The starting design is a nanobody (VHH) modelled against a tail assembly chaperone from Roseobacteraceae.

Target sequence: MDLNQLDMAEYAAAGAVLEVRHPATDEILMGDDKKPMTITLLGADSPAFKRAVQDIQAANQKRKNVSPAEQERNTVNALARATVGWSDNWTWDGQPFPYSPENCRRLYSERPWTRTQVDEFIADRANFFVKA

Starting nanobody: QVQLQESGGGLVQAGGSLRLSCAASGRTSNLKAMGWFRQAPGKEREFVAAVRLSNGRTYNADSVKGRFTISRDNAKNTVSLQMNSLKPEDTAVYYCAASQFSAFIAELFQYWGQGTQVTVSS

Computed backbone of the complex, before any changes:
């Protein structure tokens, strides 16, 4: 095994696609187009995500206490910085819900089960390693 | 804000066992991972074992696989590390750590205990 092939930061930065699942049934969610609803993500080893968490830790260093609301916002913001986009078939209140950084933070804040799947997906290096 | 308190360290002969415990207190509801890291003198801190709090899945470093078992106390936000078949090279300060994220990467852990010394004599 050549160690150049095991640069996990490079694989994490290349990204991978999560097929989002229903929080109760575990079935893959489908849009109105009958295609999977997906989120494109960077892995936890990626420089972008590591910087996001380091920024949180640096800001917290100057504060002795972080409120629960701040802690939640920090989690949402870090996972949003690992998010590159999602499929074109998302809807909310009957309206198209396209990817944007603001919509991403809204999704992860108002539907916490989504960010739970994102967090677990980016933590698993196998999701980002391309096998031969 | 989360505080972590380790207990259970000490001196043991090679081949012996120790059980470390770590209690988390404060705002623990947002924690996604808890685990153990260790640092021997002159070496970098290394991952030992961790558990994902969402699903109970555990992960052990290769160096301790089969010898150490991490478990979560179902009553509290407490994790324990059962260390069997201890070797002198397991001598280190063991740190409990916790994270808002599920990845077992040291840079991503925000909360750390003060550490507990484990010394394994030959």

Residues are numbered sequentially along each chain, not by an antibody scheme. All structures, and every gain, loss or neutral effect described here, are computed rather than measured.

CDR3 supplies most of the interface. Its Phe101 lies against a largely hydrophobic helical patch formed by target Phe49, Val53, Thr75, Ala78 and Leu79, part of which binder Leu108 also covers. Binder Ser102 hydrogen-bonds to target Asp119, and binder Glu107 forms a salt bridge with target Lys50. CDR1 meets target Pro68 and Gln71, while CDR2 reaches target Glu120. Each trial makes one substitution in the working design, the best design up to that point, and is compared with it.

## Trial 1: Leu108→Gln

With Leu108→Gln in CDR3, the modelled interaction is essentially unchanged. Glutamine keeps leucine's contacts with target Phe49 and Val53 and adds a hydrogen bond to the backbone of target Ala44. That bond may just offset the cost of placing a polar amide on a hydrophobic surface. Leucine stays.

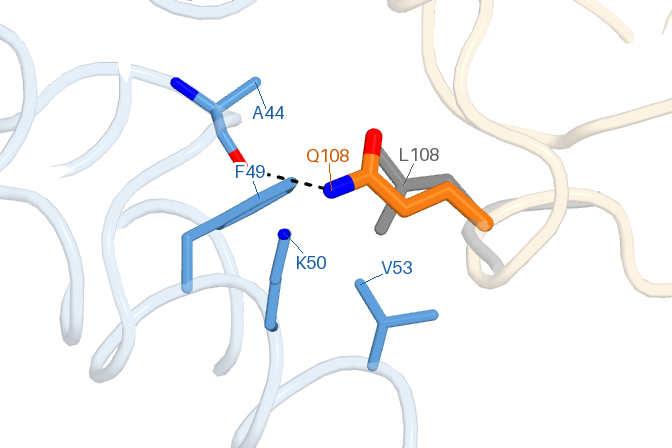
Leu108→Gln beside target Ala44, Phe49 and Val53, with the old side chain in gray, the new one in orange and target residues in blue. Dashes in these pictures mark polar contacts in a single prediction; the text counts only contacts that most of the models share.

## Trial 2: Ser102→Arg

The design carrying Ser102→Arg in CDR3 is expected to be a much weaker binder. Serine hydrogen-bonds to target Asp119 through both its backbone and its side chain, whereas the arginine variant cannot be placed reliably on the target. Although a positive charge would seem to suit this acidic spot, arginine is probably too large for it. The substitution is dropped.

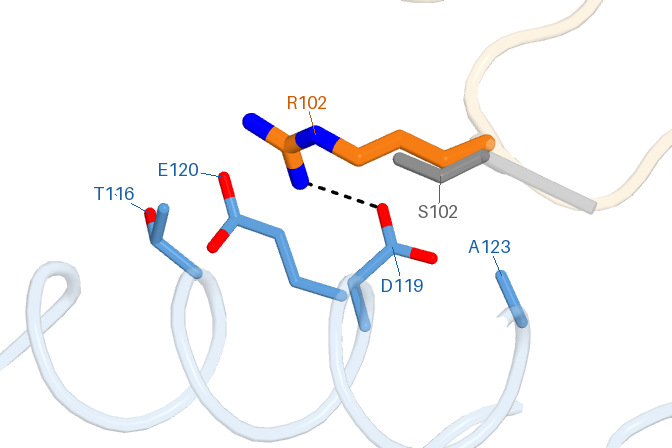
Ser102→Arg with target Thr116, Asp119, Glu120 and Ala123.

## Trial 3: Asn30→Ile

Asn30→Ile in CDR1 makes the modelled interaction stronger. Asparagine hydrogen-bonds to target Gln71, and isoleucine instead rests against that residue. Glutamine has methylene groups as well as a polar tip, so nonpolar contact may be worth more here than a hydrogen bond that competes with water. Ile30 enters the working design.

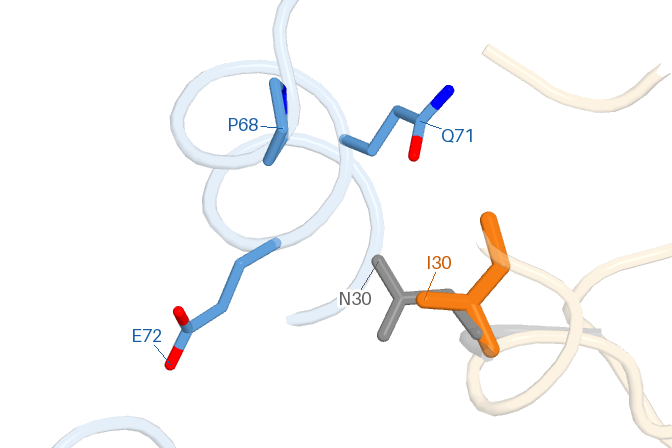
Asn30→Ile near target Pro68, Gln71 and Glu72.

## Trial 4: Ala103→Gln

After Ala103→Gln in CDR3, the modelled interaction gets far weaker. Alanine's methyl group sits against target Ala123, and with glutamine no dependable arrangement of the complex emerges. The chains likely approach too closely here to admit a longer, polar side chain. Alanine is retained.

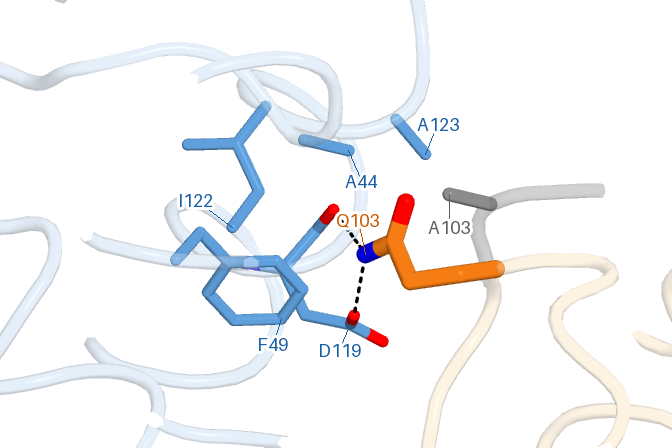
Ala103→Gln among target Phe49, Asp119, Ile122 and Ala123.

## Trial 5: Phe101→Tyr

Phe101→Tyr in CDR3 is expected to give a much weaker binder. Phenylalanine contacts target Phe49, Val53, Thr75, Ala78 and Leu79, but the position of the tyrosine variant is too uncertain to assign contacts. The only addition is a hydroxyl, which may crowd this patch or be buried without a hydrogen-bonding partner. The working design keeps phenylalanine.

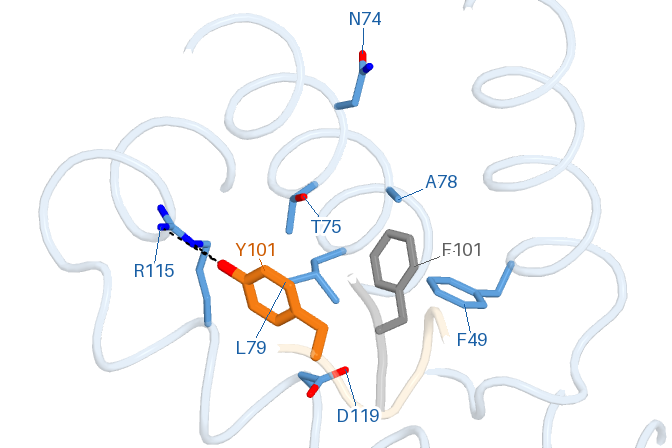
Phe101→Tyr with target Phe49, Thr75, Ala78 and Leu79.

## Trial 6: Arg27→Trp

With Arg27→Trp in CDR1, the nanobody is expected to be a stronger binder. Arginine lies against target Pro68 alone, while tryptophan extends along the same helix to Gln71 and Glu72. Its broad, rigid ring plausibly covers this surface better than a flexible, charged chain does. Trp27 is carried forward alongside Ile30.

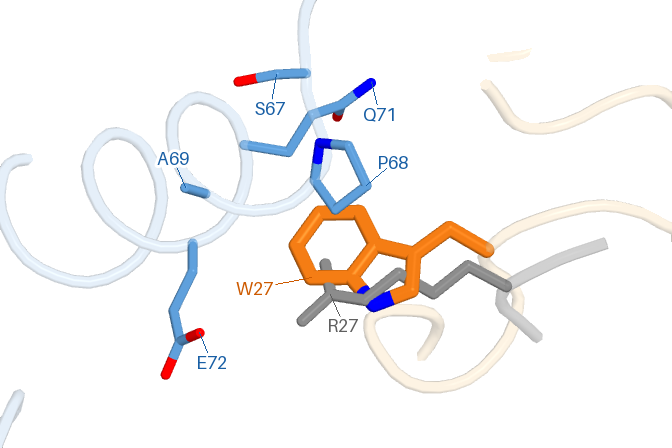
Arg27→Trp beside target Pro68, Gln71 and Glu72.

## Trial 7: Phe101→His

The substitution Phe101→His makes the modelled interaction far weaker. The fit of phenylalanine against the patch around target Phe49 and Leu79 gives way to a complex with no trustworthy geometry. Histidine is aromatic but smaller and more polar, and together with the tyrosine result this suggests that the patch needs a substantially hydrophobic ring. Histidine is not adopted.

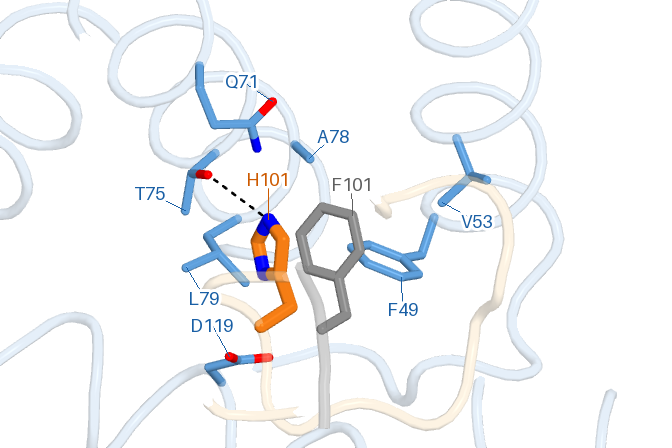
Phe101→His among target Phe49, Val53, Thr75, Ala78 and Leu79.

## Trial 8: Ile105→Val

Ile105→Val in CDR3 leaves the modelled interaction about level. Isoleucine touches Ala44 and Asp45 in a target loop, and the shorter valine reaches only Ala44. Binder Trp27 also loses contact with target Gln71. In exchange, the backbone of binder Phe104 gains a hydrogen bond to target Arg125, and binder Glu107 settles against target Lys50, regaining the salt bridge seen at the start. These shifts may cancel out, and isoleucine stays.

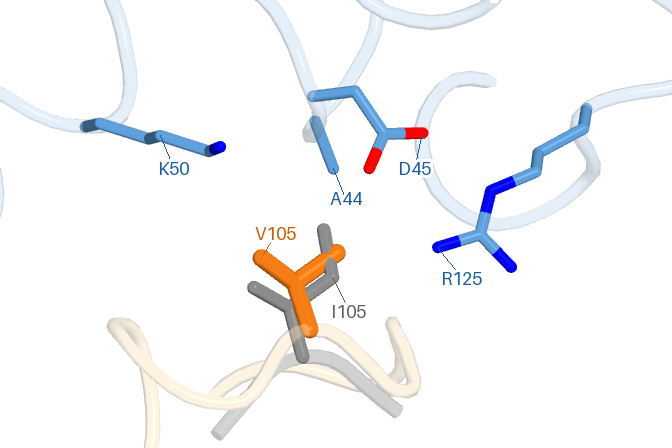
Ile105→Val near target Ala44, Asp45, Lys50 and Arg125.

## Trial 9: Leu108→Phe

After Leu108→Phe, the modelled interaction gets stronger. Phenylalanine preserves the contacts with target Phe49 and Val53 and also meets Lys50, while binder Ser102 gains packing against target Asp119. Since glutamine and leucine perform alike here, the benefit probably comes from the wider reach of the ring across the helix more than from hydrophobicity alone. Phe108 joins the working design.

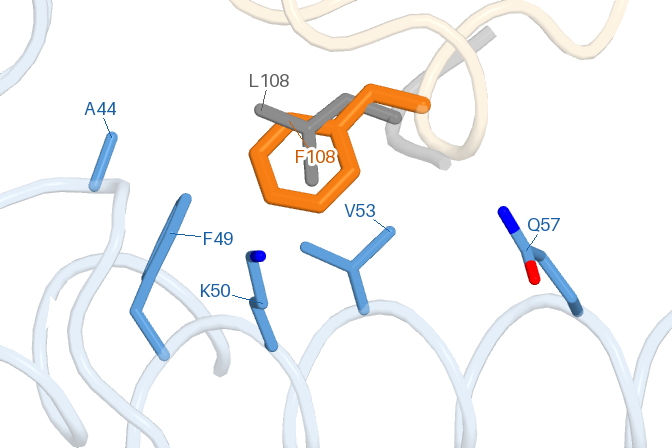
Leu108→Phe with target Phe49, Lys50 and Val53.

## Trial 10: Arg57→Glu

The variant with Arg57→Glu in CDR2 is expected to be about as strong a binder as the working design. Arginine forms a salt bridge with target Asp124, and glutamate makes no lasting contact with the target. Tolerance of a full charge reversal suggests that this bridge contributes little, perhaps because water screens it. Arginine remains.

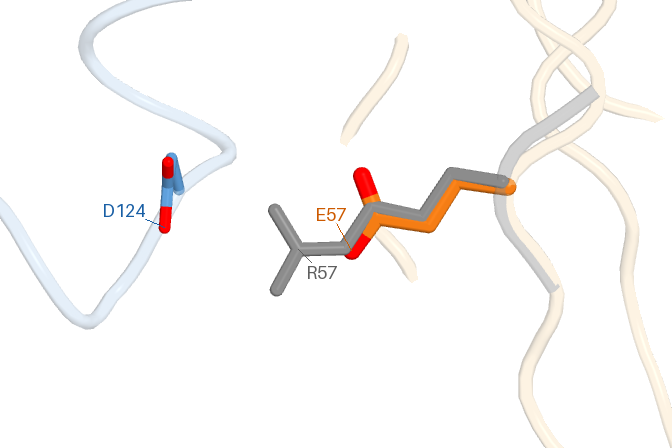
Binder Arg57→Glu near target Asp124.

## Trial 11: Tyr111→Leu

Tyr111→Leu in CDR3 has no clear effect on the modelled interaction. Tyrosine's hydrogen bond to target Gln71 disappears, and leucine finds no consistent partner. Binder Gln100 and Gln110 gain hydrogen bonds to the backbones of target Gln71 and Val53, respectively. Meanwhile, binder Ser102 loses its packing against target Asp119, and binder Glu107 loses its backbone hydrogen bond to target Gln57. The loop appears to trade contacts at little net cost, and tyrosine is kept.

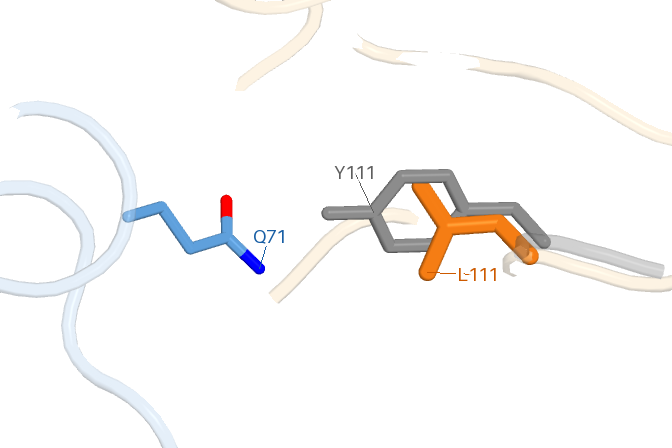
Tyr111→Leu beside target Gln71.

## Trial 12: Ser102→Arg

Ser102→Arg, now made in the design containing Trp27, Ile30 and Phe108, is again expected to give a much weaker binder. This time the contacts can be read: arginine keeps the backbone hydrogen bond to target Asp119 and lies against both Asp119 and Glu120, forming salt bridges with them. However, serine's side-chain hydrogen bond is gone, as is the one between binder Ser54 and target Glu120. The new charge pairs apparently cannot repay the disruption of a compact polar network. Serine stays.

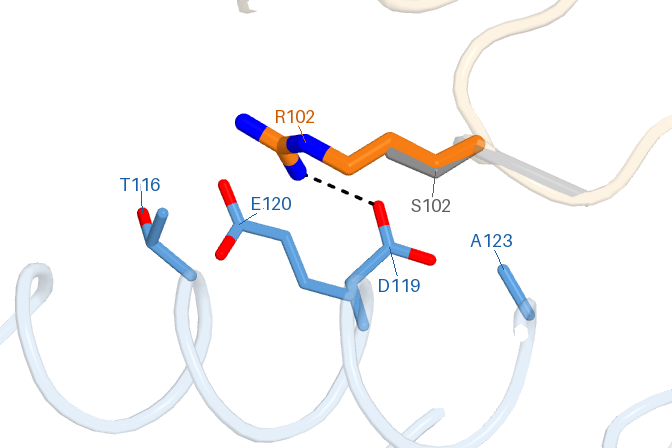
Ser102→Arg among target Thr116, Asp119, Glu120 and Ala123.

## Trial 13: Ile30→Leu

With Ile30→Leu, the modelled interaction holds steady. Both isomers rest against target Gln71, which suggests that an aliphatic side chain of this size matters more than where it branches. Isoleucine is retained.

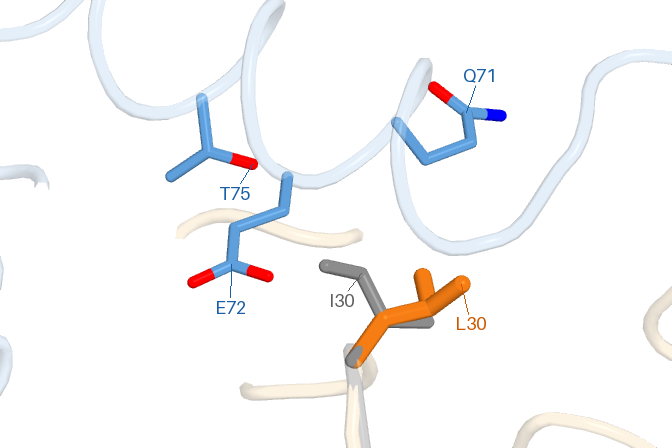
Ile30→Leu near target Gln71, Glu72 and Thr75.

## Trial 14: Glu107→Pro

Glu107→Pro in CDR3 makes the modelled interaction much weaker. Either residue forms a backbone hydrogen bond to target Gln57. Binder Gln100 gains a hydrogen bond to the backbone of target Gln71, and binder Ser102 loses its packing against target Asp119, but these small changes do not explain so large a decline. Proline may strain the loop, or the lost negative charge may matter near target Lys50. The substitution is discarded.

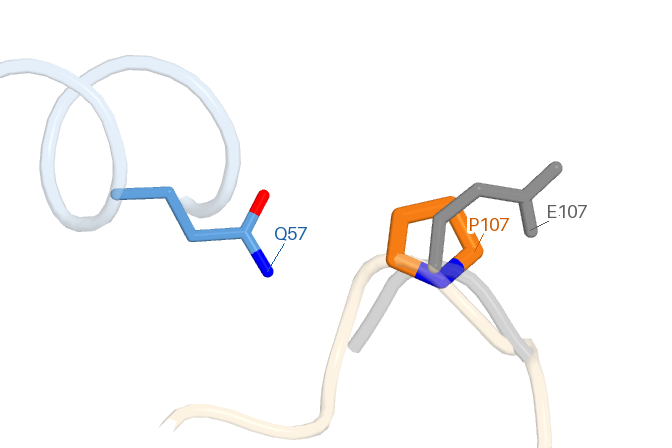
Glu107→Pro with target Gln57.

## Trial 15: Phe101→Trp

The nanobody with Phe101→Trp is expected to be neither a stronger nor a weaker binder. Tryptophan maintains all of phenylalanine's contacts and also reaches target Ile56. The patch can therefore accept a larger ring, so the losses with tyrosine and histidine more likely reflect their polar groups than their size. With no clear benefit from the added contact, phenylalanine stays.

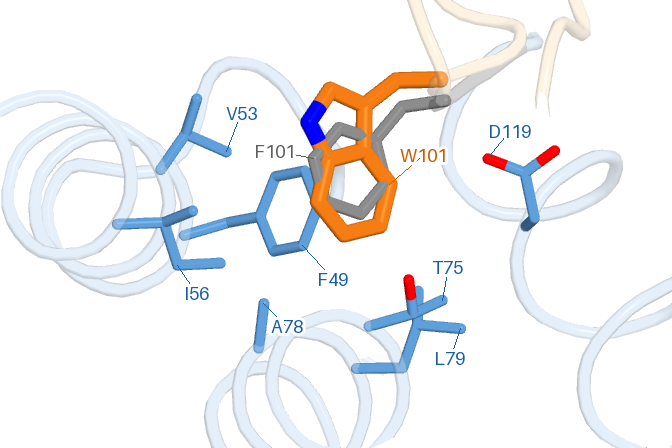
Phe101→Trp among target Phe49, Val53, Ile56, Thr75, Ala78 and Leu79.

## Trial 16: Phe104→Ile

Following Phe104→Ile in CDR3, the modelled interaction is much the same. Each side chain only grazes target Arg125, so the aromatic ring seems to add little at this position. The working design is unchanged.

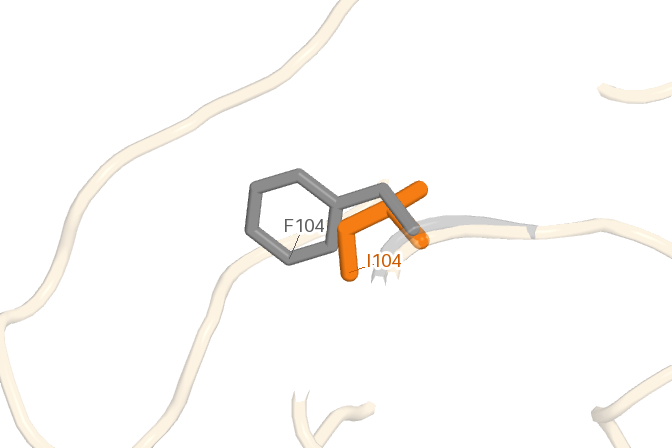
Phe104→Ile, with no target residue near enough to be drawn.

## Trial 17: Lys32→Leu

Lys32→Leu in CDR1 is expected to yield a weaker binder. Lysine makes glancing contact with target Thr116 and Asp119, whereas leucine brushes only Asp119, and binder Ser102 loses its packing against that aspartate. Such slight contacts hardly account for the result, but lysine's positive charge may complement the acidic surface even without a salt bridge. Lysine is kept.

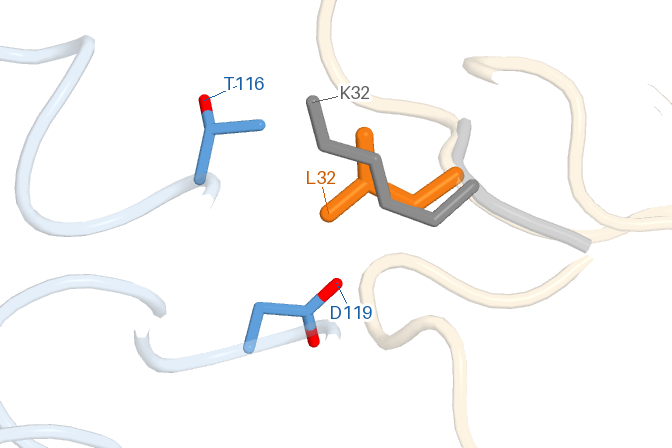
Lys32→Leu near target Thr116 and Asp119.

## Trial 18: Tyr111→Arg

Tyr111→Arg leaves the modelled interaction roughly where it was. The hydrogen bond to target Gln71 is lost, and arginine forms no persistent contact in its place. As with leucine at this position, the result suggests that the bond is dispensable. Tyrosine remains.

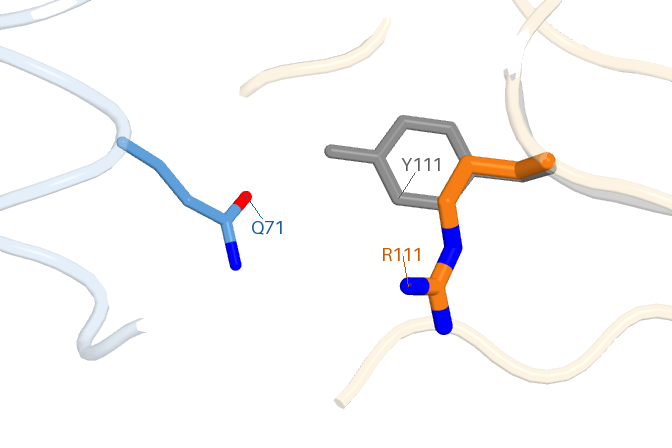
Tyr111→Arg beside target Gln71.

## The final design

The best design overall combines Arg27→Trp, Asn30→Ile and Leu108→Phe. It is expected to be a much stronger binder than the starting nanobody, and its interface is predicted with confidence.

Final nanobody: QVQLQESGGGLVQAGGSLRLSCAASGWTSILKAMGWFRQAPGKEREFVAAVRLSNGRTYNADSVKGRFTISRDNAKNTVSLQMNSLKPEDTAVYYCAASQFSAFIAEFFQYWGQGTQVTVSS

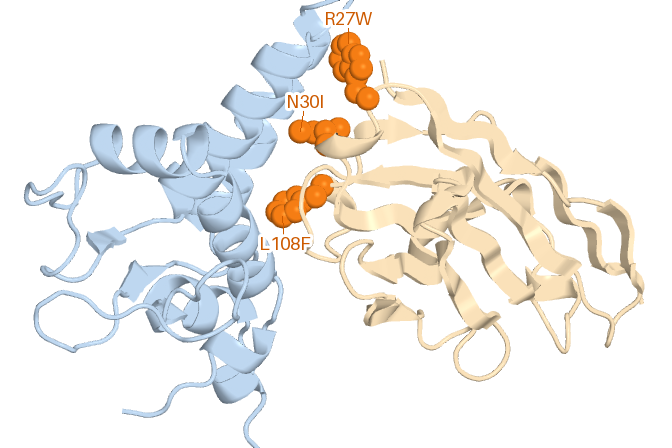
The whole final complex, with the target in pale blue, the binder in pale orange and the side chains that differ from the start as orange spheres.

## What the target wants from a binder

The predictions favor broad, mostly nonpolar side chains against the target's helices. Binder position 101 needs phenylalanine or tryptophan on the patch around target Phe49, Val53 and Leu79, supported by phenylalanine at 108 across target Phe49, Lys50 and Val53. In CDR1, tryptophan at 27 and isoleucine or leucine at 30 suit the surface around target Pro68 and Gln71.

Along the acidic stretch from target Asp119 to Ala123, the predictions favor small residues, serine at binder position 102 and alanine at 103, with lysine nearby at 32. Binder positions 57, 104, 105 and 111 tolerate the substitutions tried, even where a salt bridge or hydrogen bond is lost.

The changes to avoid are tyrosine or histidine at binder position 101, long side chains such as arginine at 102 or glutamine at 103, proline at 107, and leucine in place of the charged Lys32.